Side-chain changes in a minibinder against a UbiC transcription regulator-associated domain

A protein surface that mixes aromatic and aliphatic side chains with charges of both signs poses a double problem: a binder must cover the nonpolar groups while leaving the polar ones with partners or access to water. Such a site, spread over strands, helices and loops of a UbiC transcription regulator-associated domain protein from Lactobacillaceae, was the target of a 66-residue minibinder. All structures and binding effects here were model predictions, and experiments might show otherwise.

Target sequence: MGITDSFSVPGKKQSIELLDYQVIKADEDLRQDLFLKESDFVYQIKRLRLLDDQPFLIETGFIPIKITPELNPDILKGSLFNYLEDTQNKTVTRSFLTITVEPSTLEDQSKLMLAPNEPVGVMEGIFFLDDGTPFEVSNMRIHYKYMKYNTFVNLSQE

Starting binder sequence: MITEEDFEEANDLHKDFMNNGDEDALEKLKDLFEKFEKDFSGDDDDDLSLAVRALIKFAFKYYYED

In the starting model, the binder met the target through helices 1 and 3. A script chose the changes, and each mutant was made from, and compared with, the best design so far.

With Phe58Leu, in helix 3, the binder was expected to bind far less tightly. The phenylalanine had rested against target Leu18, Tyr21, Asn72 and Pro73, whereas the mutant could not be placed reliably on the target. The smaller leucine probably could not cover the same surface, and the starting design was kept.

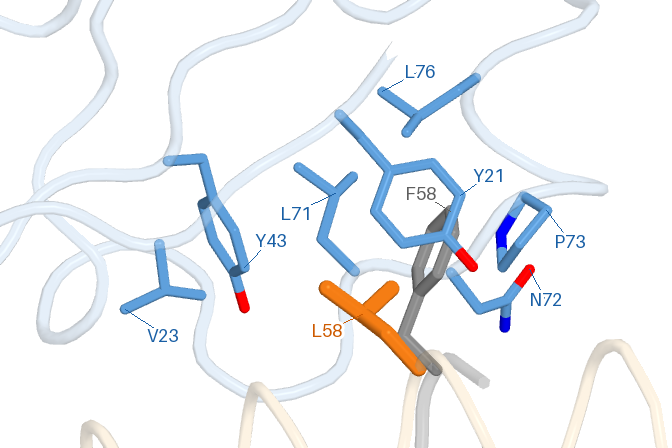
Phe58Leu is shown near target Tyr21, Asn72, Pro73 and Leu76, with the old side chain gray, the new one orange and target residues blue. Dashes in these pictures mark polar contacts in a single prediction; some don't hold up in repeat predictions, and the text doesn't count them.

Predicted binding after Asp47Gln, also in helix 3, was greatly improved. The aspartate had touched target Ser39 and Phe41 and hydrogen-bonded to Ser39, but lay close to the like charge of Asp40. Glutamine packed against Ser39, Asp40 and Phe41 and hydrogen-bonded to the Phe41 backbone. The longer, neutral amide plausibly relieved repulsion while reaching a new partner. Elsewhere, binder Asp44 met target Lys66 and binder Glu65 formed a salt bridge with target Lys77, while binder His14 lost its hydrogen bond to the backbone of target Tyr21. The change was carried forward.

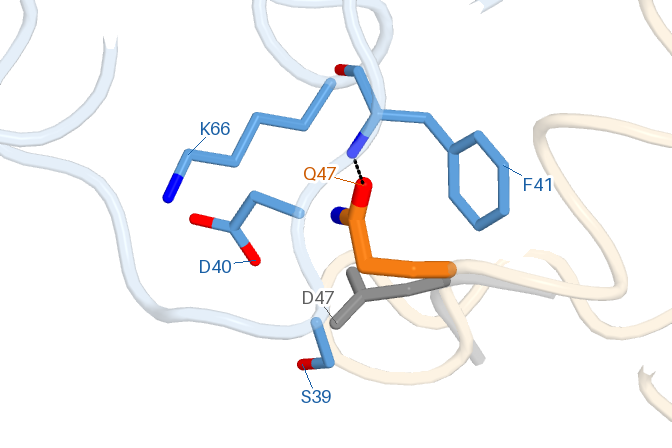
Asp47Gln is shown with target Ser39, Asp40, Phe41 and Lys66.

There was reason to expect that Phe58Leu, repeated with Gln47 present, made binding much weaker. In this background the ring had also reached target Leu76, and its removal again left no trustworthy model of the complex. The gain at position 47 apparently could not compensate.

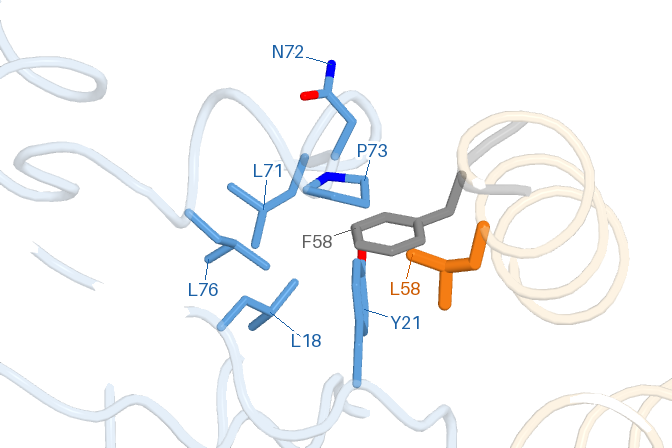
Phe58Leu is shown with target Leu18, Tyr21, Pro73 and Leu76.

With Tyr62Ile, in helix 3, the binder was expected to bind about as tightly. Isoleucine lay against target Pro73 as tyrosine had, suggesting that this contact needed neither a ring nor a hydroxyl. Tyr62 was retained.

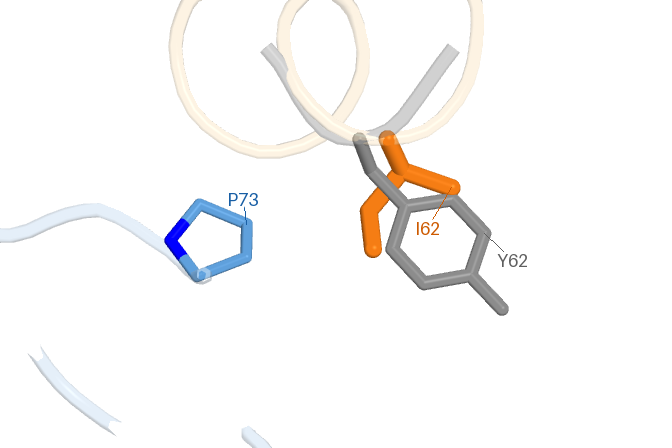
Tyr62Ile is shown beside target Pro73.

Modelled binding after Phe7Met, in helix 1, was sharply reduced. Phenylalanine had covered target Val23 and Phe41, both on strands, and the mutant had no dependable binding orientation. Methionine is also nonpolar, but its flexible chain may have been a poor substitute for a flat, rigid ring.

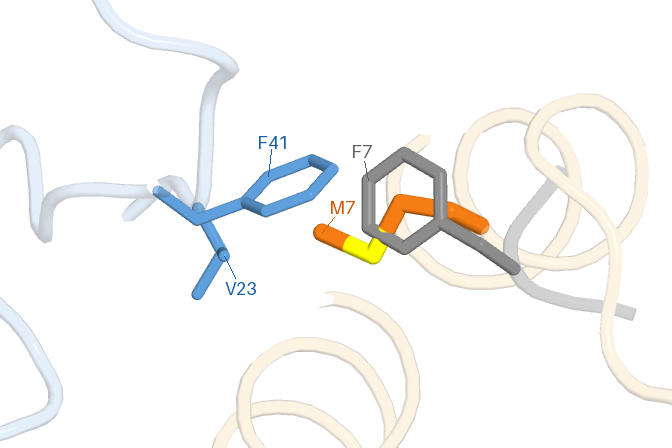
Phe7Met is shown with target Val23 and Phe41.

There was reason to expect that Phe58Trp weakened binding greatly. Tryptophan still touched target Leu18, Tyr21 and Pro73, but no longer Asn72 or Leu76. Binder His14 regained its hydrogen bond while Gln47 lost its own, and binder Asp44 and Lys61 parted from target Lys66 and Pro73, respectively. The larger ring seemed to unsettle the fit well beyond its own position.

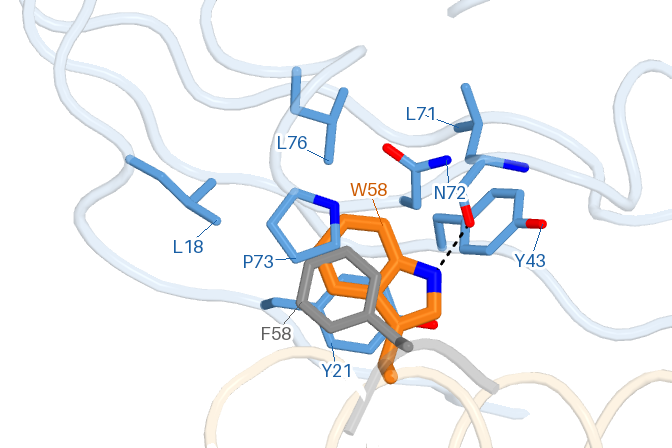
Phe58Trp is shown among target Leu18, Tyr21, Asn72, Pro73 and Leu76.

With Glu65Tyr, in the loop after helix 3, the binder was expected to hold the target about as well. Glutamate had paired with target Lys77 while lying near the acidic Asp74; tyrosine made no lasting contact. A salt bridge from binder Lys61 to target Asp74 also disappeared. These charge pairs may have contributed little, or their loss was offset by reduced repulsion. The change was not kept.

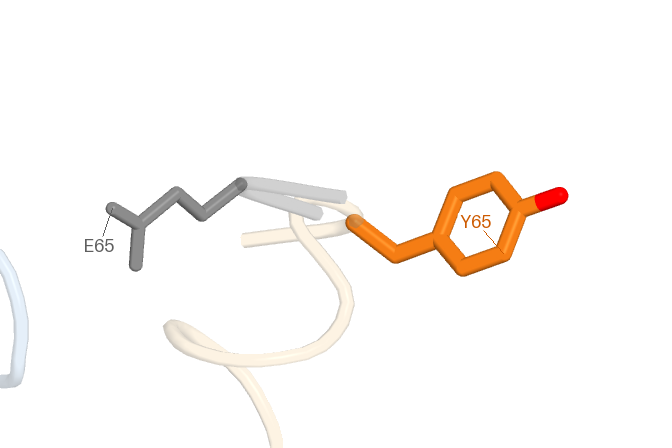
Glu65Tyr is shown with the old binder laid onto the new pose and no target residue near enough to draw.

Computed binding after Leu50Ile, in helix 3, fell steeply. Leucine had packed against target Lys66, whereas isoleucine met Ile65 instead, and binder Asp44 also lost touch with Lys66. Because leucine and isoleucine are isomers, shape was the likely cause: branching next to the backbone may have prevented a close fit along the hydrocarbon part of the lysine.

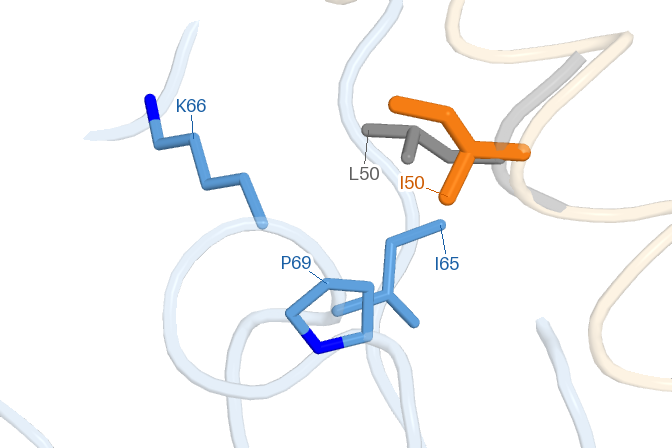
Leu50Ile is shown with target Ile65, Lys66 and Pro69.

There were grounds to expect that Phe58Ile made binding far weaker. Without the ring that had spanned target Leu18, Tyr21, Asn72, Pro73 and Leu76, the binder's placement became uncertain. As with leucine, an aliphatic side chain appeared unable to fill this space.

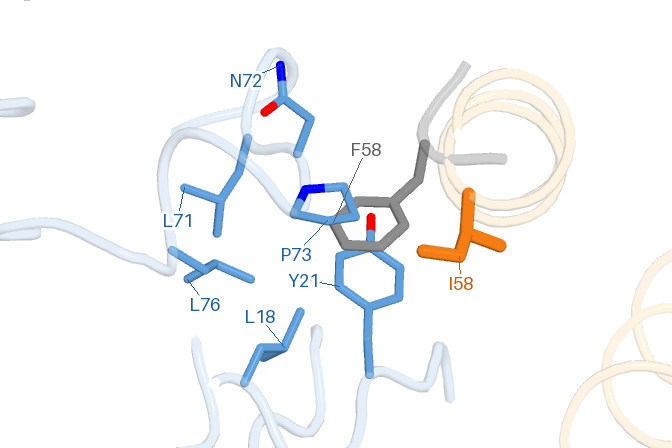
Phe58Ile is shown among target Leu18, Tyr21, Pro73 and Leu76.

With Leu50Trp, the binder was expected to bind less tightly. Tryptophan leaned on target Pro69 in place of Lys66, binder Asp44 came away from Lys66, and binder Gln47 lost its hydrogen bond to target Phe41. Extra nonpolar bulk apparently did not make up for the fit of leucine, although it cost less than isoleucine had.

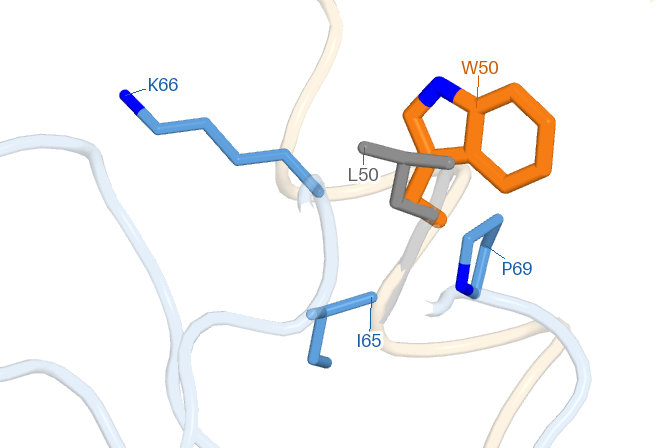
Leu50Trp is shown beside target Ile65, Lys66 and Pro69.

Predicted binding after Phe58Tyr was greatly reduced. Tyrosine preserved the contacts with target Leu18, Tyr21, Asn72 and Pro73 but not Leu76. Binder His14 recovered its hydrogen bond, and binder Glu65 lost its salt bridge. The added hydroxyl may have been hard to accommodate in a snug, largely nonpolar space, since burying such a group without a partner is costly.

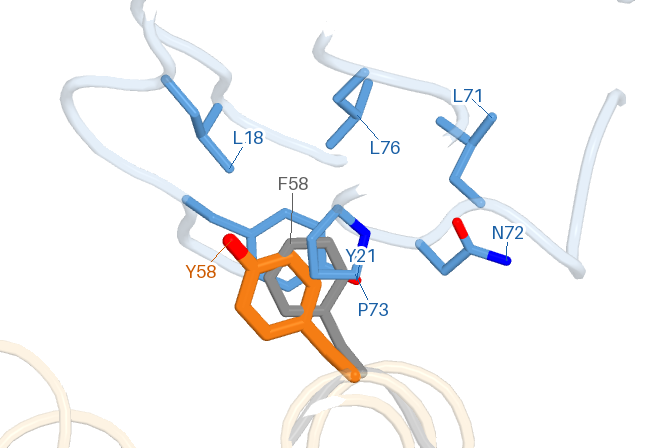
Phe58Tyr is shown with target Leu18, Tyr21, Asn72, Pro73 and Leu76.

There was reason to expect that Glu4Leu, in helix 1, made binding weaker. Glutamate had formed a salt bridge with target Lys25, on a strand, whereas leucine found no stable partner. Loss of that charge pair was the simplest explanation, although the contact between binder Asp44 and target Lys66 went as well.

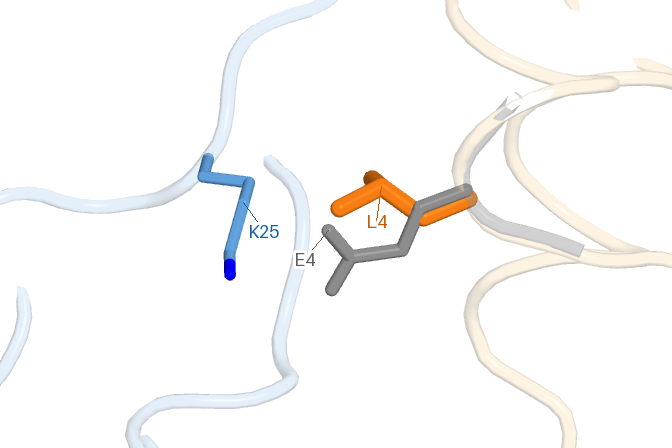
Glu4Leu is shown beside target Lys25.

With Lys61Glu, in helix 3, the binder was expected to bind more tightly. Both side chains lay against target Asn72 and Pro73, but only lysine formed a salt bridge with target Asp74. The contacts therefore did not explain the gain, which came despite the loss of an apparently favorable pairing. Glu61 joined Gln47 in the best design so far.

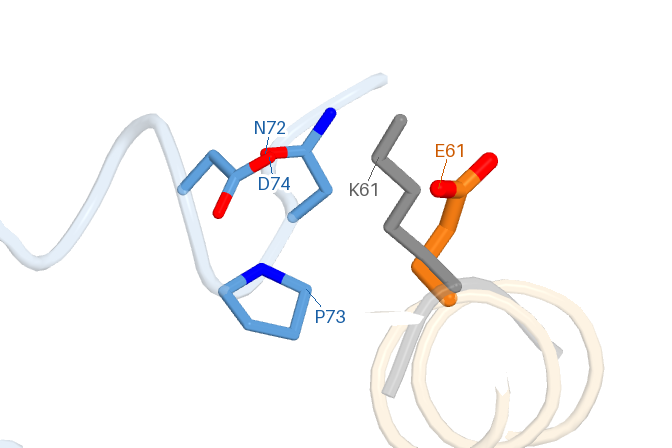
Lys61Glu is shown with target Asn72, Pro73 and Asp74.

Modelled binding after Phe7Tyr was essentially unchanged. The ring stayed against target Phe41, while packing with target Val23 gave way to a hydrogen bond to its backbone. Set beside the methionine result, this suggested that position 7 needed an aromatic ring but had room for a hydroxyl. Phe7 was retained.

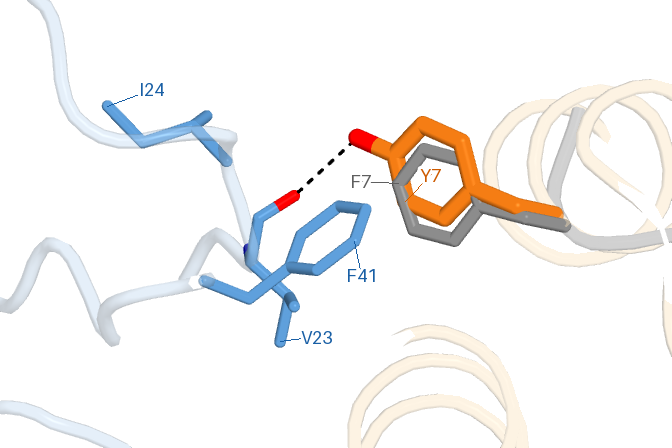
Phe7Tyr is shown with target Val23, Ile24 and Phe41.

There was reason to expect that Ser41Glu, in a binder loop, made binding neither stronger nor weaker. Neither side chain engaged the target consistently, and the change was not adopted. Binder Asp44 lost its contact with target Lys66 here without evident cost, so that loss alone probably did not account for the results at positions 4 and 50.

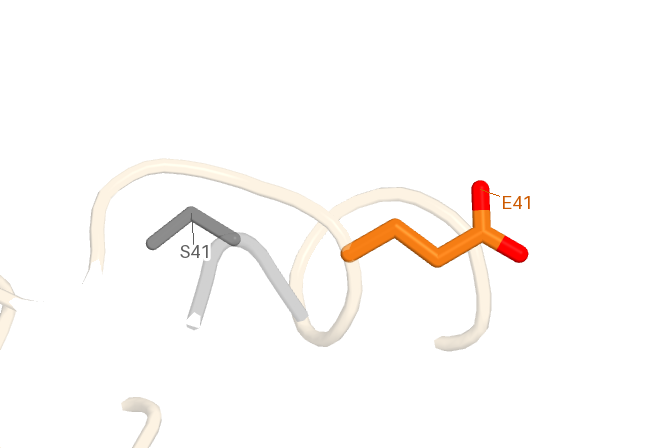
Ser41Glu is shown with no target residue close enough to draw.

With Leu55Phe, in helix 3, the binder was expected to bind much less tightly. Leucine had sat against target Val23, and no convincing arrangement of the complex emerged with phenylalanine. The ring may have been too bulky for the space, though this was the only replacement tried there.

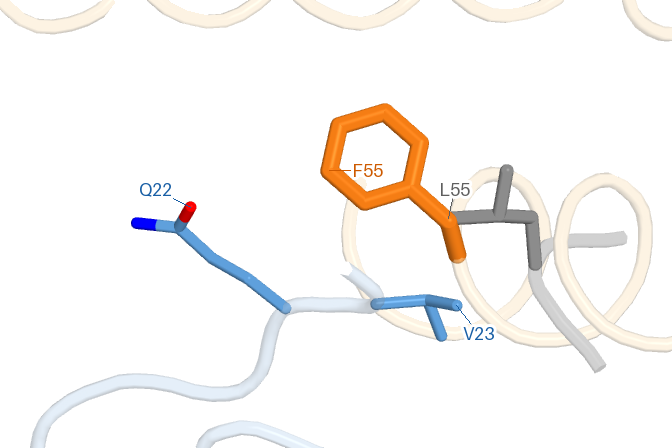
Leu55Phe is shown beside target Gln22 and Val23.

Computed binding after Glu9Leu, in helix 1, stayed about the same. Neither residue made a persistent contact with the target, which probably explained why exchanging a charge for a nonpolar group mattered so little. Glu9 was kept.

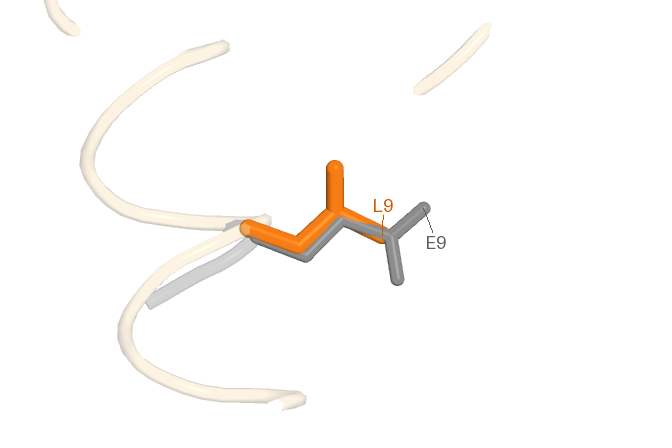
Glu9Leu is shown without target residues, none being near enough to draw.

There were grounds to expect that Leu50Tyr weakened binding. Like tryptophan, tyrosine met target Pro69 instead of Lys66, and both the contact of binder Asp44 and the hydrogen bond of binder Gln47 were lost. Every replacement for Leu50 had thus given up Lys66, consistent with a need for the particular shape of leucine.

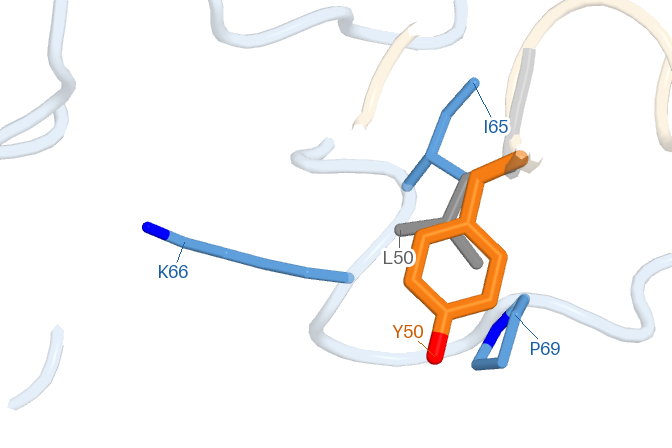
Leu50Tyr is shown with target Ile65, Lys66 and Pro69.

With Glu4Leu, repeated now that Glu61 was present, the binder was again expected to bind less tightly. The salt bridge to target Lys25 vanished, leucine supplied nothing durable in its place, and binder Asp44 separated from target Lys66. Agreement across both backgrounds supported a contribution from this charge pair.

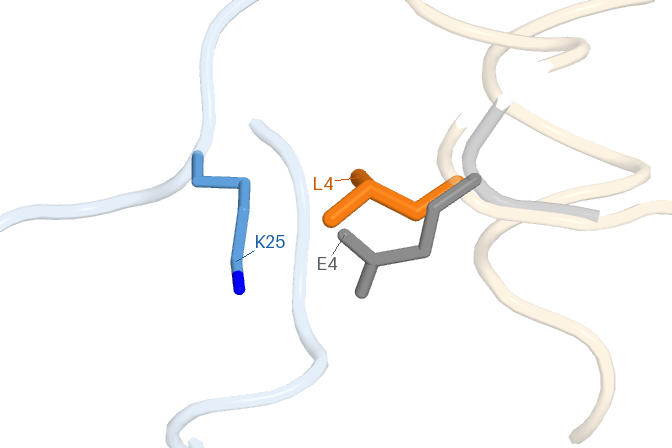
Glu4Leu is shown with target Lys25.

The best design overall was Asp47Gln/Lys61Glu, which had a confidently modelled interface and was predicted to bind far better than the starting binder.

Final binder sequence: MITEEDFEEANDLHKDFMNNGDEDALEKLKDLFEKFEKDFSGDDDDQLSLAVRALIKFAFEYYYED

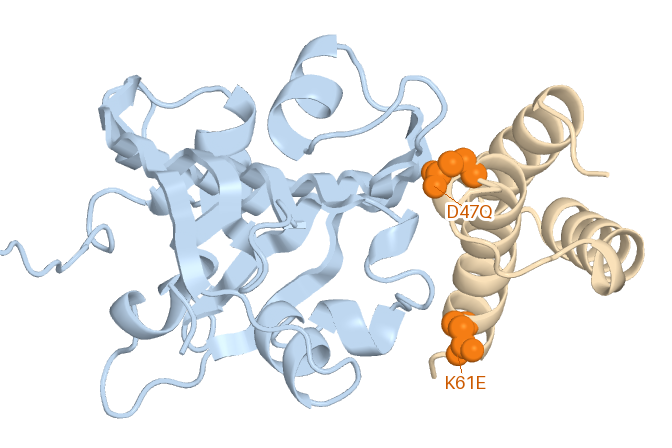
The final complex is shown with the target pale blue, the binder pale orange and the side chains from Asp47Gln/Lys61Glu as orange spheres.

Taken together, the predictions favored a binder with closely fitted nonpolar side chains. Binder position 58 called for phenylalanine, set among target Leu18, Tyr21, Leu71, Asn72, Pro73 and Leu76. Position 7 called for an aromatic ring, phenylalanine or tyrosine, against target Phe41. Leucine was preferred at position 50, against target Lys66, and at position 55, against target Val23. Among polar residues, the predictions favored a neutral glutamine at 47 that could reach the backbone of target Phe41, a glutamate at 4 paired with target Lys25, and, for unexplained reasons, glutamate over lysine at 61. Binder positions 9, 41, 62 and 65 each tolerated the one replacement tried.

The predictions argued against aliphatic, larger or hydroxylated substitutes for binder Phe58, methionine at 7, isoleucine or aromatic rings at 50, and phenylalanine at 55. They also disfavored an aspartate at 47, close to target Asp40, and a nonpolar replacement for the acid facing target Lys25.